The starting design is an antibody Fv set against a protein of the PD-(D/E)XK nuclease superfamily. Its VL lies along a target helix, while its VH reaches an acidic patch and the N-terminal strand.

Target: MLTFDGPTHTYRWHGQLVPGVTTILHPLEDWSKVPKDVMRQAQERGTFVHSLTELYDLGQLDVDAVLFDAAYLAYRGYLRAWQSFTSDYDPVWSEIEQMGYSQRFGFAGTWDRAGELLRKAPGRWHVDIKTSEQSYASWGVQTAAYRQIRSESAPTAALDRRATVQLHADGRYTFLPWDEADDWPCFQALLTVHNWSSRR

Starting design: VH: QVQLQESGPGLVEPSGTLSLTCAVSGGYSISNYFWTWVRQTPGTGLEWIGEILQGISTFYNPSLKSRVTISVDKSKNQFSLKLSSVIAADTAAYYCARVIVRSRRLDYWGQGTLVTVSS VL: DIQMTQSPSSLSASVGDRVSITCRASQNIGLFLNWYQQKPGKAPKLLINAAMLKLSGVPSRVSGSGSGTDFTLTISSLQSEDFATYYCQQSLESPLTFGQGTKVEIK

The predicted pose of the binder on its target:
Amino acid sequence: MLTFDGPTHTYRWHGQLVPGVTTILHPLEDWSKVPKDVMRQAQERGTFVHSLTELYDLGQLDVDAVLFDAAYLAYRGYLRAWQSFTSDYDPVWSEIEQMGYSQRFGFAGTWDRAGELLRKAPGRWHVDIKTSEQSYASWGVQTAAYRQIRSESAPTAALDRRATVQLHADGRYTFLPWDEADDWPCFQALLTVHNWSSRR
Amino acid sequence: QVQLQESGPGLVEPSGTLSLTCAVSGGYSISNYFWTWVRQTPGTGLEWIGEILQGISTFYNPSLKSRVTISVDKSKNQFSLKLSSVIAADTAAYYCARVIVRSRRLDYWGQGTLVTVSS
Amino acid sequence: DIQMTQSPSSLSASVGDRVSITCRASQNIGLFLNWYQQKPGKAPKLLINAAMLKLSGVPSRVSGSGSGTDFTLTISSLQSEDFATYYCQQSLESPLTFGQGTKVEIK
Repeated sequence: MLTFDGPTHTYRWHGQLVPGVTTILHPLEDWSKVPKDVMRQAQERGTFVHSLTELYDLGQLDVDAVLFDAAYLAYRGYLRAWQSFTSDYDPVWSEIEQMGYSQRFGFAGTWDRAGELLRKAPGRWHVDIKTSEQSYASWGVQTAAYRQIRSESAPTAALDRRATVQLHADGRYTFLPWDEADDWPCFQALLTVHNWSSRR
Repeated sequence: QVQLQESGPGLVEPSGTLSLTCAVSGGYSISNYFWTWVRQTPGTGLEWIGEILQGISTFYNPSLKSRVTISVDKSKNQFSLKLSSVIAADTAAYYCARVIVRSRRLDYWGQGTLVTVSS
Repeated sequence: DIQMTQSPSSLSASVGDRVSITCRASQNIGLFLNWYQQKPGKAPKLLINAAMLKLSGVPSRVSGSGSGTDFTLTISSLQSEDFATYYCQQSLESPLTFGQGTKVEIK
């Protein structure tokens, strides 16, 4: 059985430590030069917005509080961005915030959304949600890793297109499709390096 | 709307097995969520017993681990609790609940059922 | 395991009073904290996710704040329906753990 520890970003499969997608991606992202207070604020923003969008999609959010109560001013734009994306693309989510393990390749992850987009880009999509102001090519590699996990229990998921929805504080969003065939081979290379390094 | 309903015997003899079932209705599949049991006494408050994510993971409170089993019956859309070798301290109100995977919030609860261990 | 400590364990208050309940985690849990309200004979009801995000139907007088290890639930002007027991719960890791509860009683 797969278990996850949020603070350490670690997974266990039948009690054995297995690497998570974000750990494997670490060499593509250099966080060592980011001040600790900026990193903490970014992590808290990410956590909050994931809860915000999850509650919204499940119909459990007090939307009026977020839109009109001054206490939520710093996060209001992210909700508006998600509402705009939802209105524009009309998603029907079959998966929200799901966890899994690649038995074939030995890594685990938790992904944000998968489902059908009915407008603008019709079809089946894997979608990750990001709130950073910069976009990163590692996001494409990340979505490829999650799709691999999903395809091992649901083979048709291998046909899903991949995207990141970047939410901005001003209420705008950016829809970033990822079509590069090299994204999955890139993840596999990083996984190989990770496994080689961990034995040393 | 997700609805949860506990059922099972309200009285269990010491050393016996407490056995409860939670029926999940409202059009939601038992898959894709954590399902949990929580118990409550005036003296101990709320105590999380354990969780199951169908086909992926189970985890039990270490304080109860040797005595507890949580399982799913997909065909009936139900999950269950078995607590073996019960003692008087296991007398409590027992709740089933749904737990959202990432946020680990208990968003829907059953109404609860009192189980008394009588000796 | 992460221990959650609530303070006070009980309080008496009148309608219209401002009430604050604190919850302290034994380690940094970021924003992974939920608040529940429980009335006698009923199951707990989720009020707040991620320290401060209110669920639909929660009155405007109820709010949550904090991050890290220290969290507060505030009821700005107590109403008769607010007399209940309140629990915090850390949502960072299993086993999920609750505070011992804070009973808010009519003075």

All structures and binding effects here are computed, not measured, and may be mistaken. Numbering is sequential along each chain. Binder residues are marked VH or VL, and unmarked residues are the target's. The parent is the best design so far.

For the first trial, VH R102P, VH Y108D and VL N49Q, we expect binding far weaker than the parent's. In CDR-H3, VH R102 forms salt bridges with E97 and D112, which proline cannot make, and framework residue VL N49 hydrogen-bonds to S51. The variant has no reliable pose, so the cause remains uncertain.

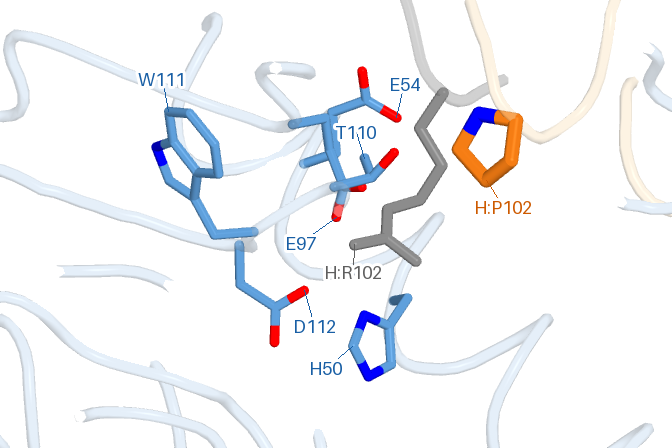
VH R102P near H50, E97 and D112, with the old side chain gray, the new one orange and target residues blue. Here and below, any dashes link polar atoms that lie close in one sampled model; the text counts only contacts that most of the models share.

With VH T58I, VH Y108E and VL K54L, the binder is predicted to underperform the parent. VL L54 keeps the backbone hydrogen bond to D62, and VH I58 gains contacts with M1 and L2. However, VL L53 leaves Y72, and the added negative charge may suit this acidic surface poorly.

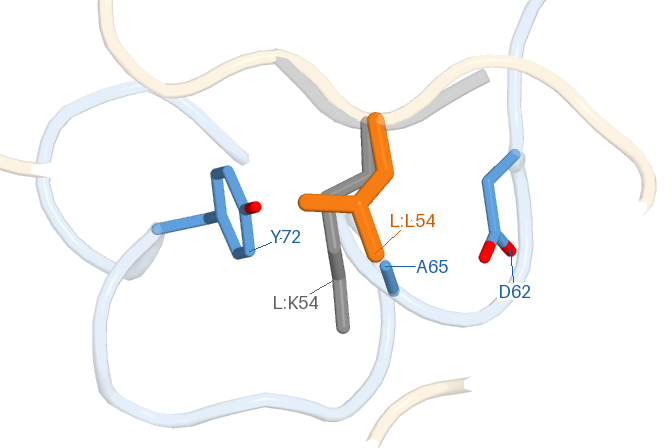
VL K54L beside D62, A65 and Y72.

VH N32L, VH V101I and VH R105A together weaken predicted binding. Alanine gives up the arginine's salt bridge to E54, packing on L55 and hydrogen bond to Q60, plausibly the main cost. The backbone hydrogen bond from VH position 32 to Q98 also goes, and VH I101 shifts from M99 to E97 and Q98.

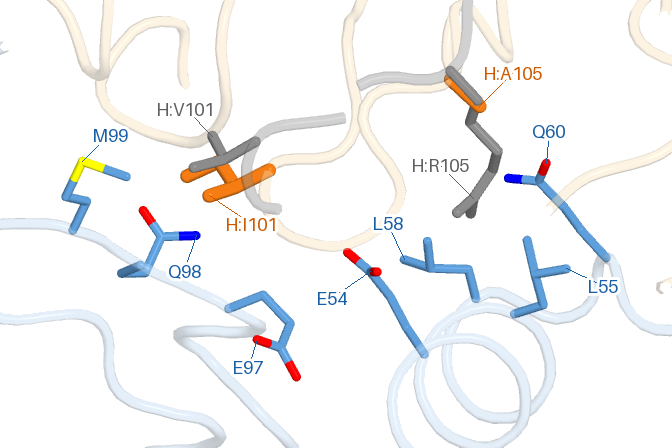
VH V101I and VH R105A with E54, Q60, E97 and M99.

Following VH Y33F, VH I56A and VL L53P, modelled binding is greatly reduced, and no dependable pose emerges. In the parent, VL L53 of CDR-L2 nestles among F48, S51, L52, L55 and Y72, while VH I56 rests on L2. Proline and alanine would both offer less hydrophobic surface.

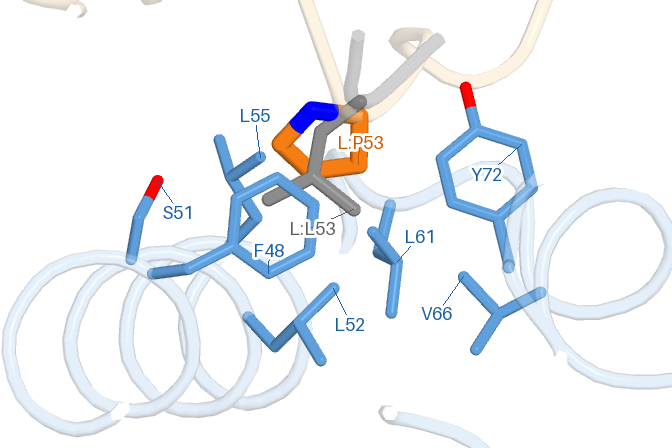
VL L53P among F48, S51, L52, L55 and Y72.

The thing to know about VH R102N, VL N49Y and VL S56G is that they sharply weaken the predicted interaction. The pose is again uncertain. Short, neutral asparagine cannot replace the salt bridges to E97 and D112, and tyrosine may be too bulky beside S51.

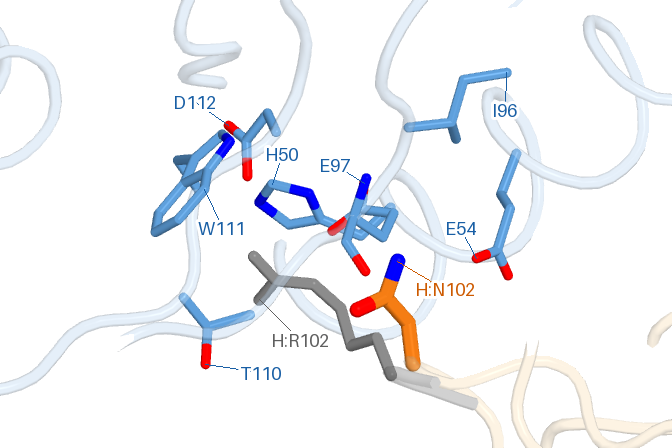
VH R102N, laid onto the parent's pose, near H50, E97 and D112.

For VH G55M, VH Y108M and VL L92F, we expect binding on par with the parent's. None of the new residues holds a steady contact. The leucine's packing on G6 and P7 disappears, suggesting that it contributes little.

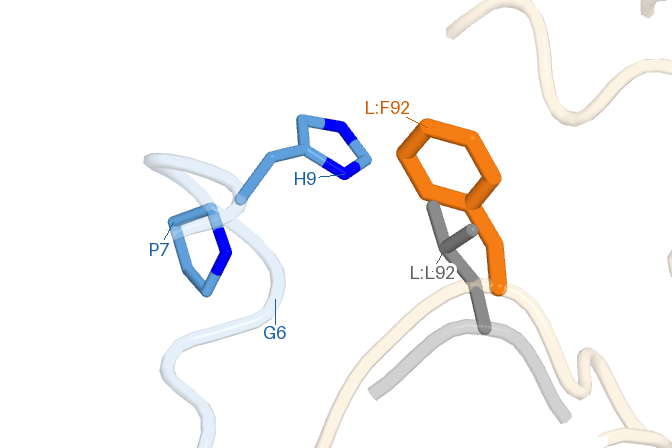
VL L92F near G6, P7 and H9.

Carrying VH G55N, VH S57R and VL K54D, the binder should fall far short of the parent in predicted binding. VH S57 in CDR-H2 hydrogen-bonds to the backbone of L2, where arginine may not fit, and VL D54 would bring a like charge near D62. Without a trustworthy pose, both explanations are conjecture.

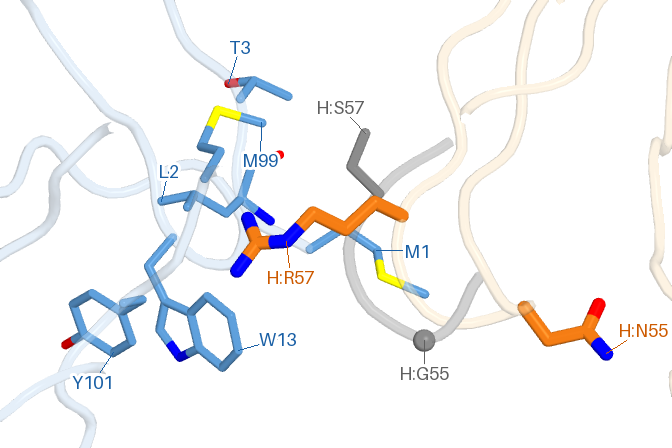
VH S57R and VH G55N, laid onto the parent's pose, near M1, L2 and T3.

VH Y33E, VL N49D and VL L55P greatly weaken predicted binding. VL D49 loses the hydrogen bond to S51, and VL P55 no longer packs on the target's L55. Hydrogen bonds from VH to E54 and Q98 also vanish, suggesting a disturbance that spreads across the interface.

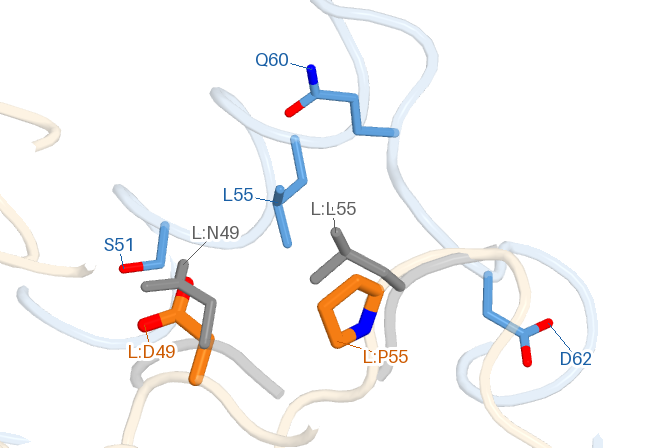
VL L55P and VL N49D with S51, L55, Q60 and D62.

Following VH N32D, VH G55A and VH R105N, computed binding is much reduced. VH D32 still hydrogen-bonds to Q98, but VH N105 only grazes L55 and reaches neither E54 nor Q60. Polarity alone seems a poor substitute for arginine's length and charge.

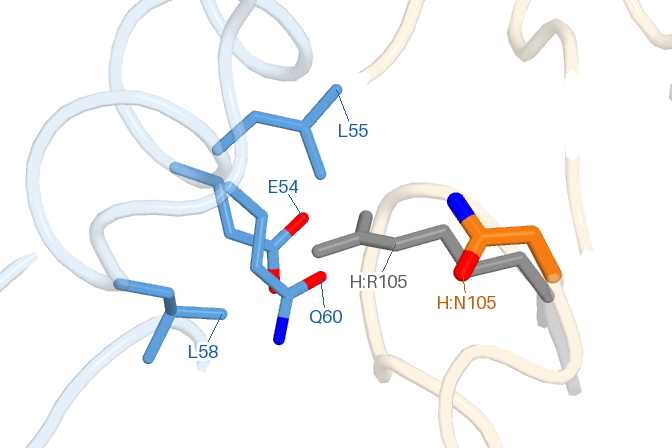
VH R105N near E54, L55 and Q60.

Taken together, VL F32E, VL E93S and VL P95T strengthen the predicted interaction, and this variant becomes the parent. In CDR-L3, serine removes a negative charge close to D5 and sits against P7, while VL S94 gains a hydrogen bond to the F4 backbone. Relief of repulsion may outweigh the packing on T47 lost with VL F32, though no change is tested alone.

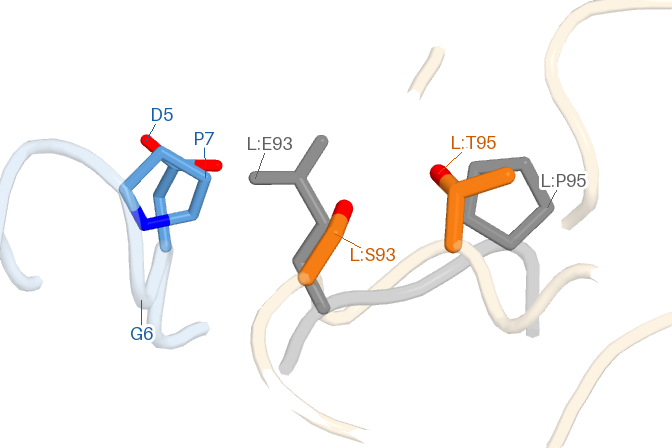
VL E93S and VL P95T near D5, G6 and P7.

For VH N32D, VH T58Y and VH F59V, we expect weaker binding than the new parent's. Valine still meets T3, but VH D32 merely brushes Q98, VH I56 releases L2, and VH F34 leaves M99. The hold on the N-terminal strand appears to loosen.

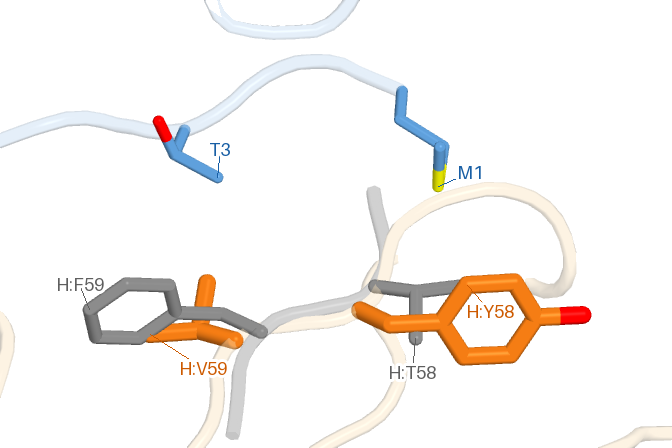
VH T58Y and VH F59V beside M1 and T3.

With VH V101H, VL K54Y and VL L55S, the binder is predicted to trail the parent badly, and its pose is unresolved. Histidine may crowd the valine's place against E97 and Q98, and serine would forfeit hydrophobic contact with the target's L55.

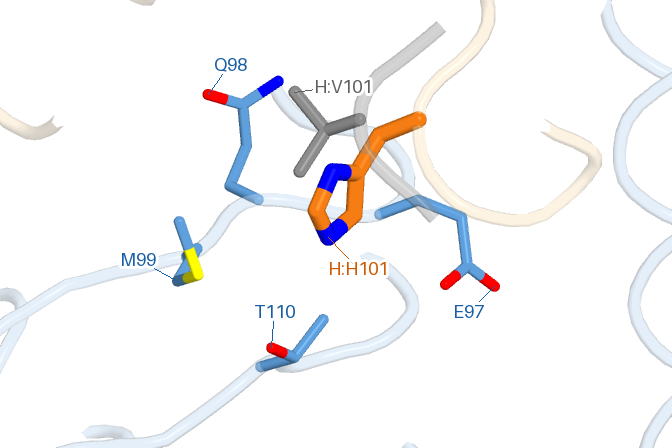
VH V101H near E97, Q98 and M99.

VH Y28S, VH I100L and VL L31I improve predicted binding, and all are carried into the next parent. In CDR-L1, isoleucine adds T47 to the leucine's contacts with E44 and F48. VH L100 stays against E54, neighbouring VH V101 regains M99, and VH position 28 makes no lasting contact either way. Closer packing may explain the gain, despite a lost backbone hydrogen bond from VL L92 to G6.

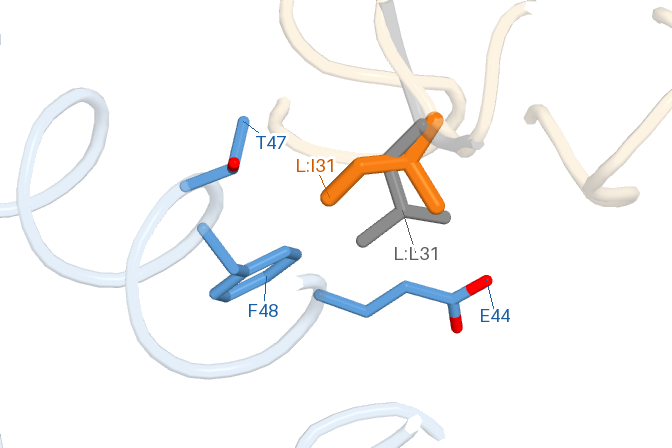
VL L31I against E44, T47 and F48.

Following VH V101R, VH S103K and VL A50V, modelled binding is reduced. Lysine abandons the serine's hydrogen bond to E54 and lies against T47, while arginine reaches the I96 backbone but leaves M99. New packing by VL V50 on F48 and S51 apparently does not compensate.

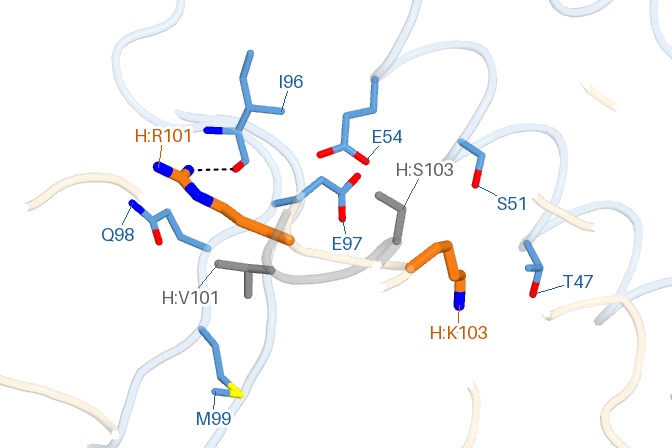
VH V101R and VH S103K with T47, E54, I96 and M99.

The combination of VH F34Y, VH G55D and VH R105A weakens the predicted interaction. Alanine again removes the links to E54, L55 and Q60, and both VH Y34 and VH V101 draw back from M99. Other CDR-H3 residues settle onto L58 and Q60, seemingly without making up the loss.

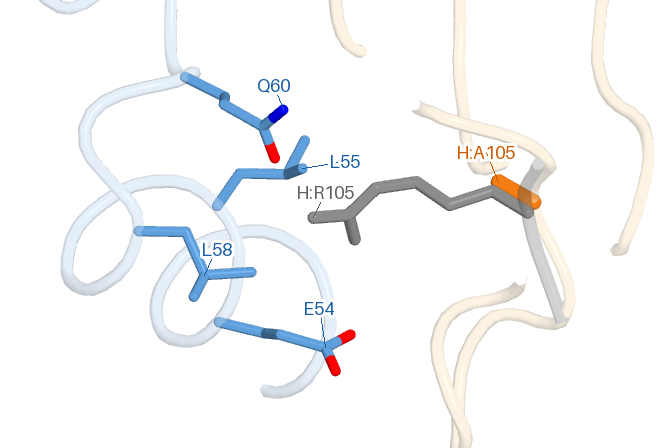
VH R105A near E54, L55, L58 and Q60.

For VL I31E, VL L53M and VL L55F, we expect binding far weaker than the parent's. Methionine and phenylalanine preserve and even extend the hydrophobic contacts. Glutamate, however, trades packing on the helix for a like charge beside E44, the likeliest cause, and VL N49 loses its hydrogen bond to S51.

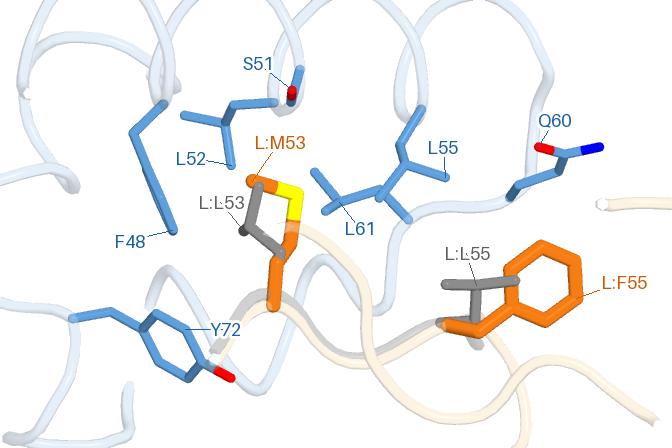
VL L53M and VL L55F with F48, L52, L55 and Q60.

The best design overall combines VH Y28S and VH I100L with VL L31I, VL F32E, VL E93S and VL P95T. It is predicted to bind far better than the starting design, with a confidently modelled interface.

Final design: VH: QVQLQESGPGLVEPSGTLSLTCAVSGGSSISNYFWTWVRQTPGTGLEWIGEILQGISTFYNPSLKSRVTISVDKSKNQFSLKLSSVIAADTAAYYCARVLVRSRRLDYWGQGTLVTVSS VL: DIQMTQSPSSLSASVGDRVSITCRASQNIGIELNWYQQKPGKAPKLLINAAMLKLSGVPSRVSGSGSGTDFTLTISSLQSEDFATYYCQQSLSSTLTFGQGTKVEIK

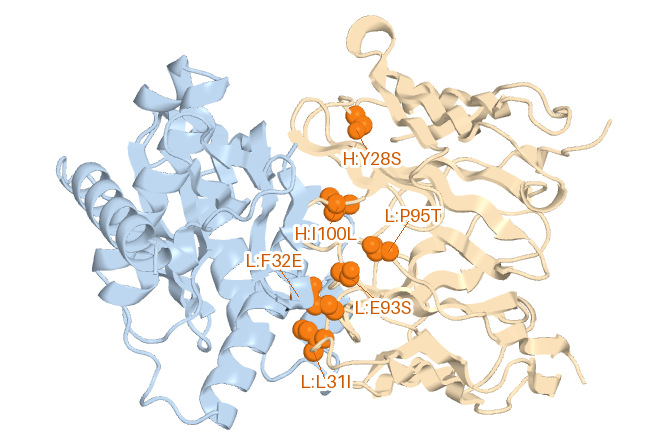
The final complex, with the target pale blue, the binder pale orange and the changed side chains as orange spheres.

Because every trial combines changes, the preferences at single positions are inferences. The predictions favor long, positive side chains at the acidic centre of the site: VH R102 against E97 and D112, and VH R105 against E54, supported by the small, polar VH S103. Along the helix they favor hydrophobic packing from VL I31, VL L53 and VL L55, with VL N49 hydrogen-bonding to S51. Compact VH V101 and aromatic VH F34 cover M99, VH I56 and VH S57 hold the N-terminal strand, and a small, neutral residue suits VL position 93.

The predictions disfavor replacing either arginine or VL N49, putting proline into CDR-L2, and enlarging VH positions 101 or 103. They also disfavor negative charge directly facing D5 or E44, although glutamate is tolerated at VL position 32, where it only skims T47.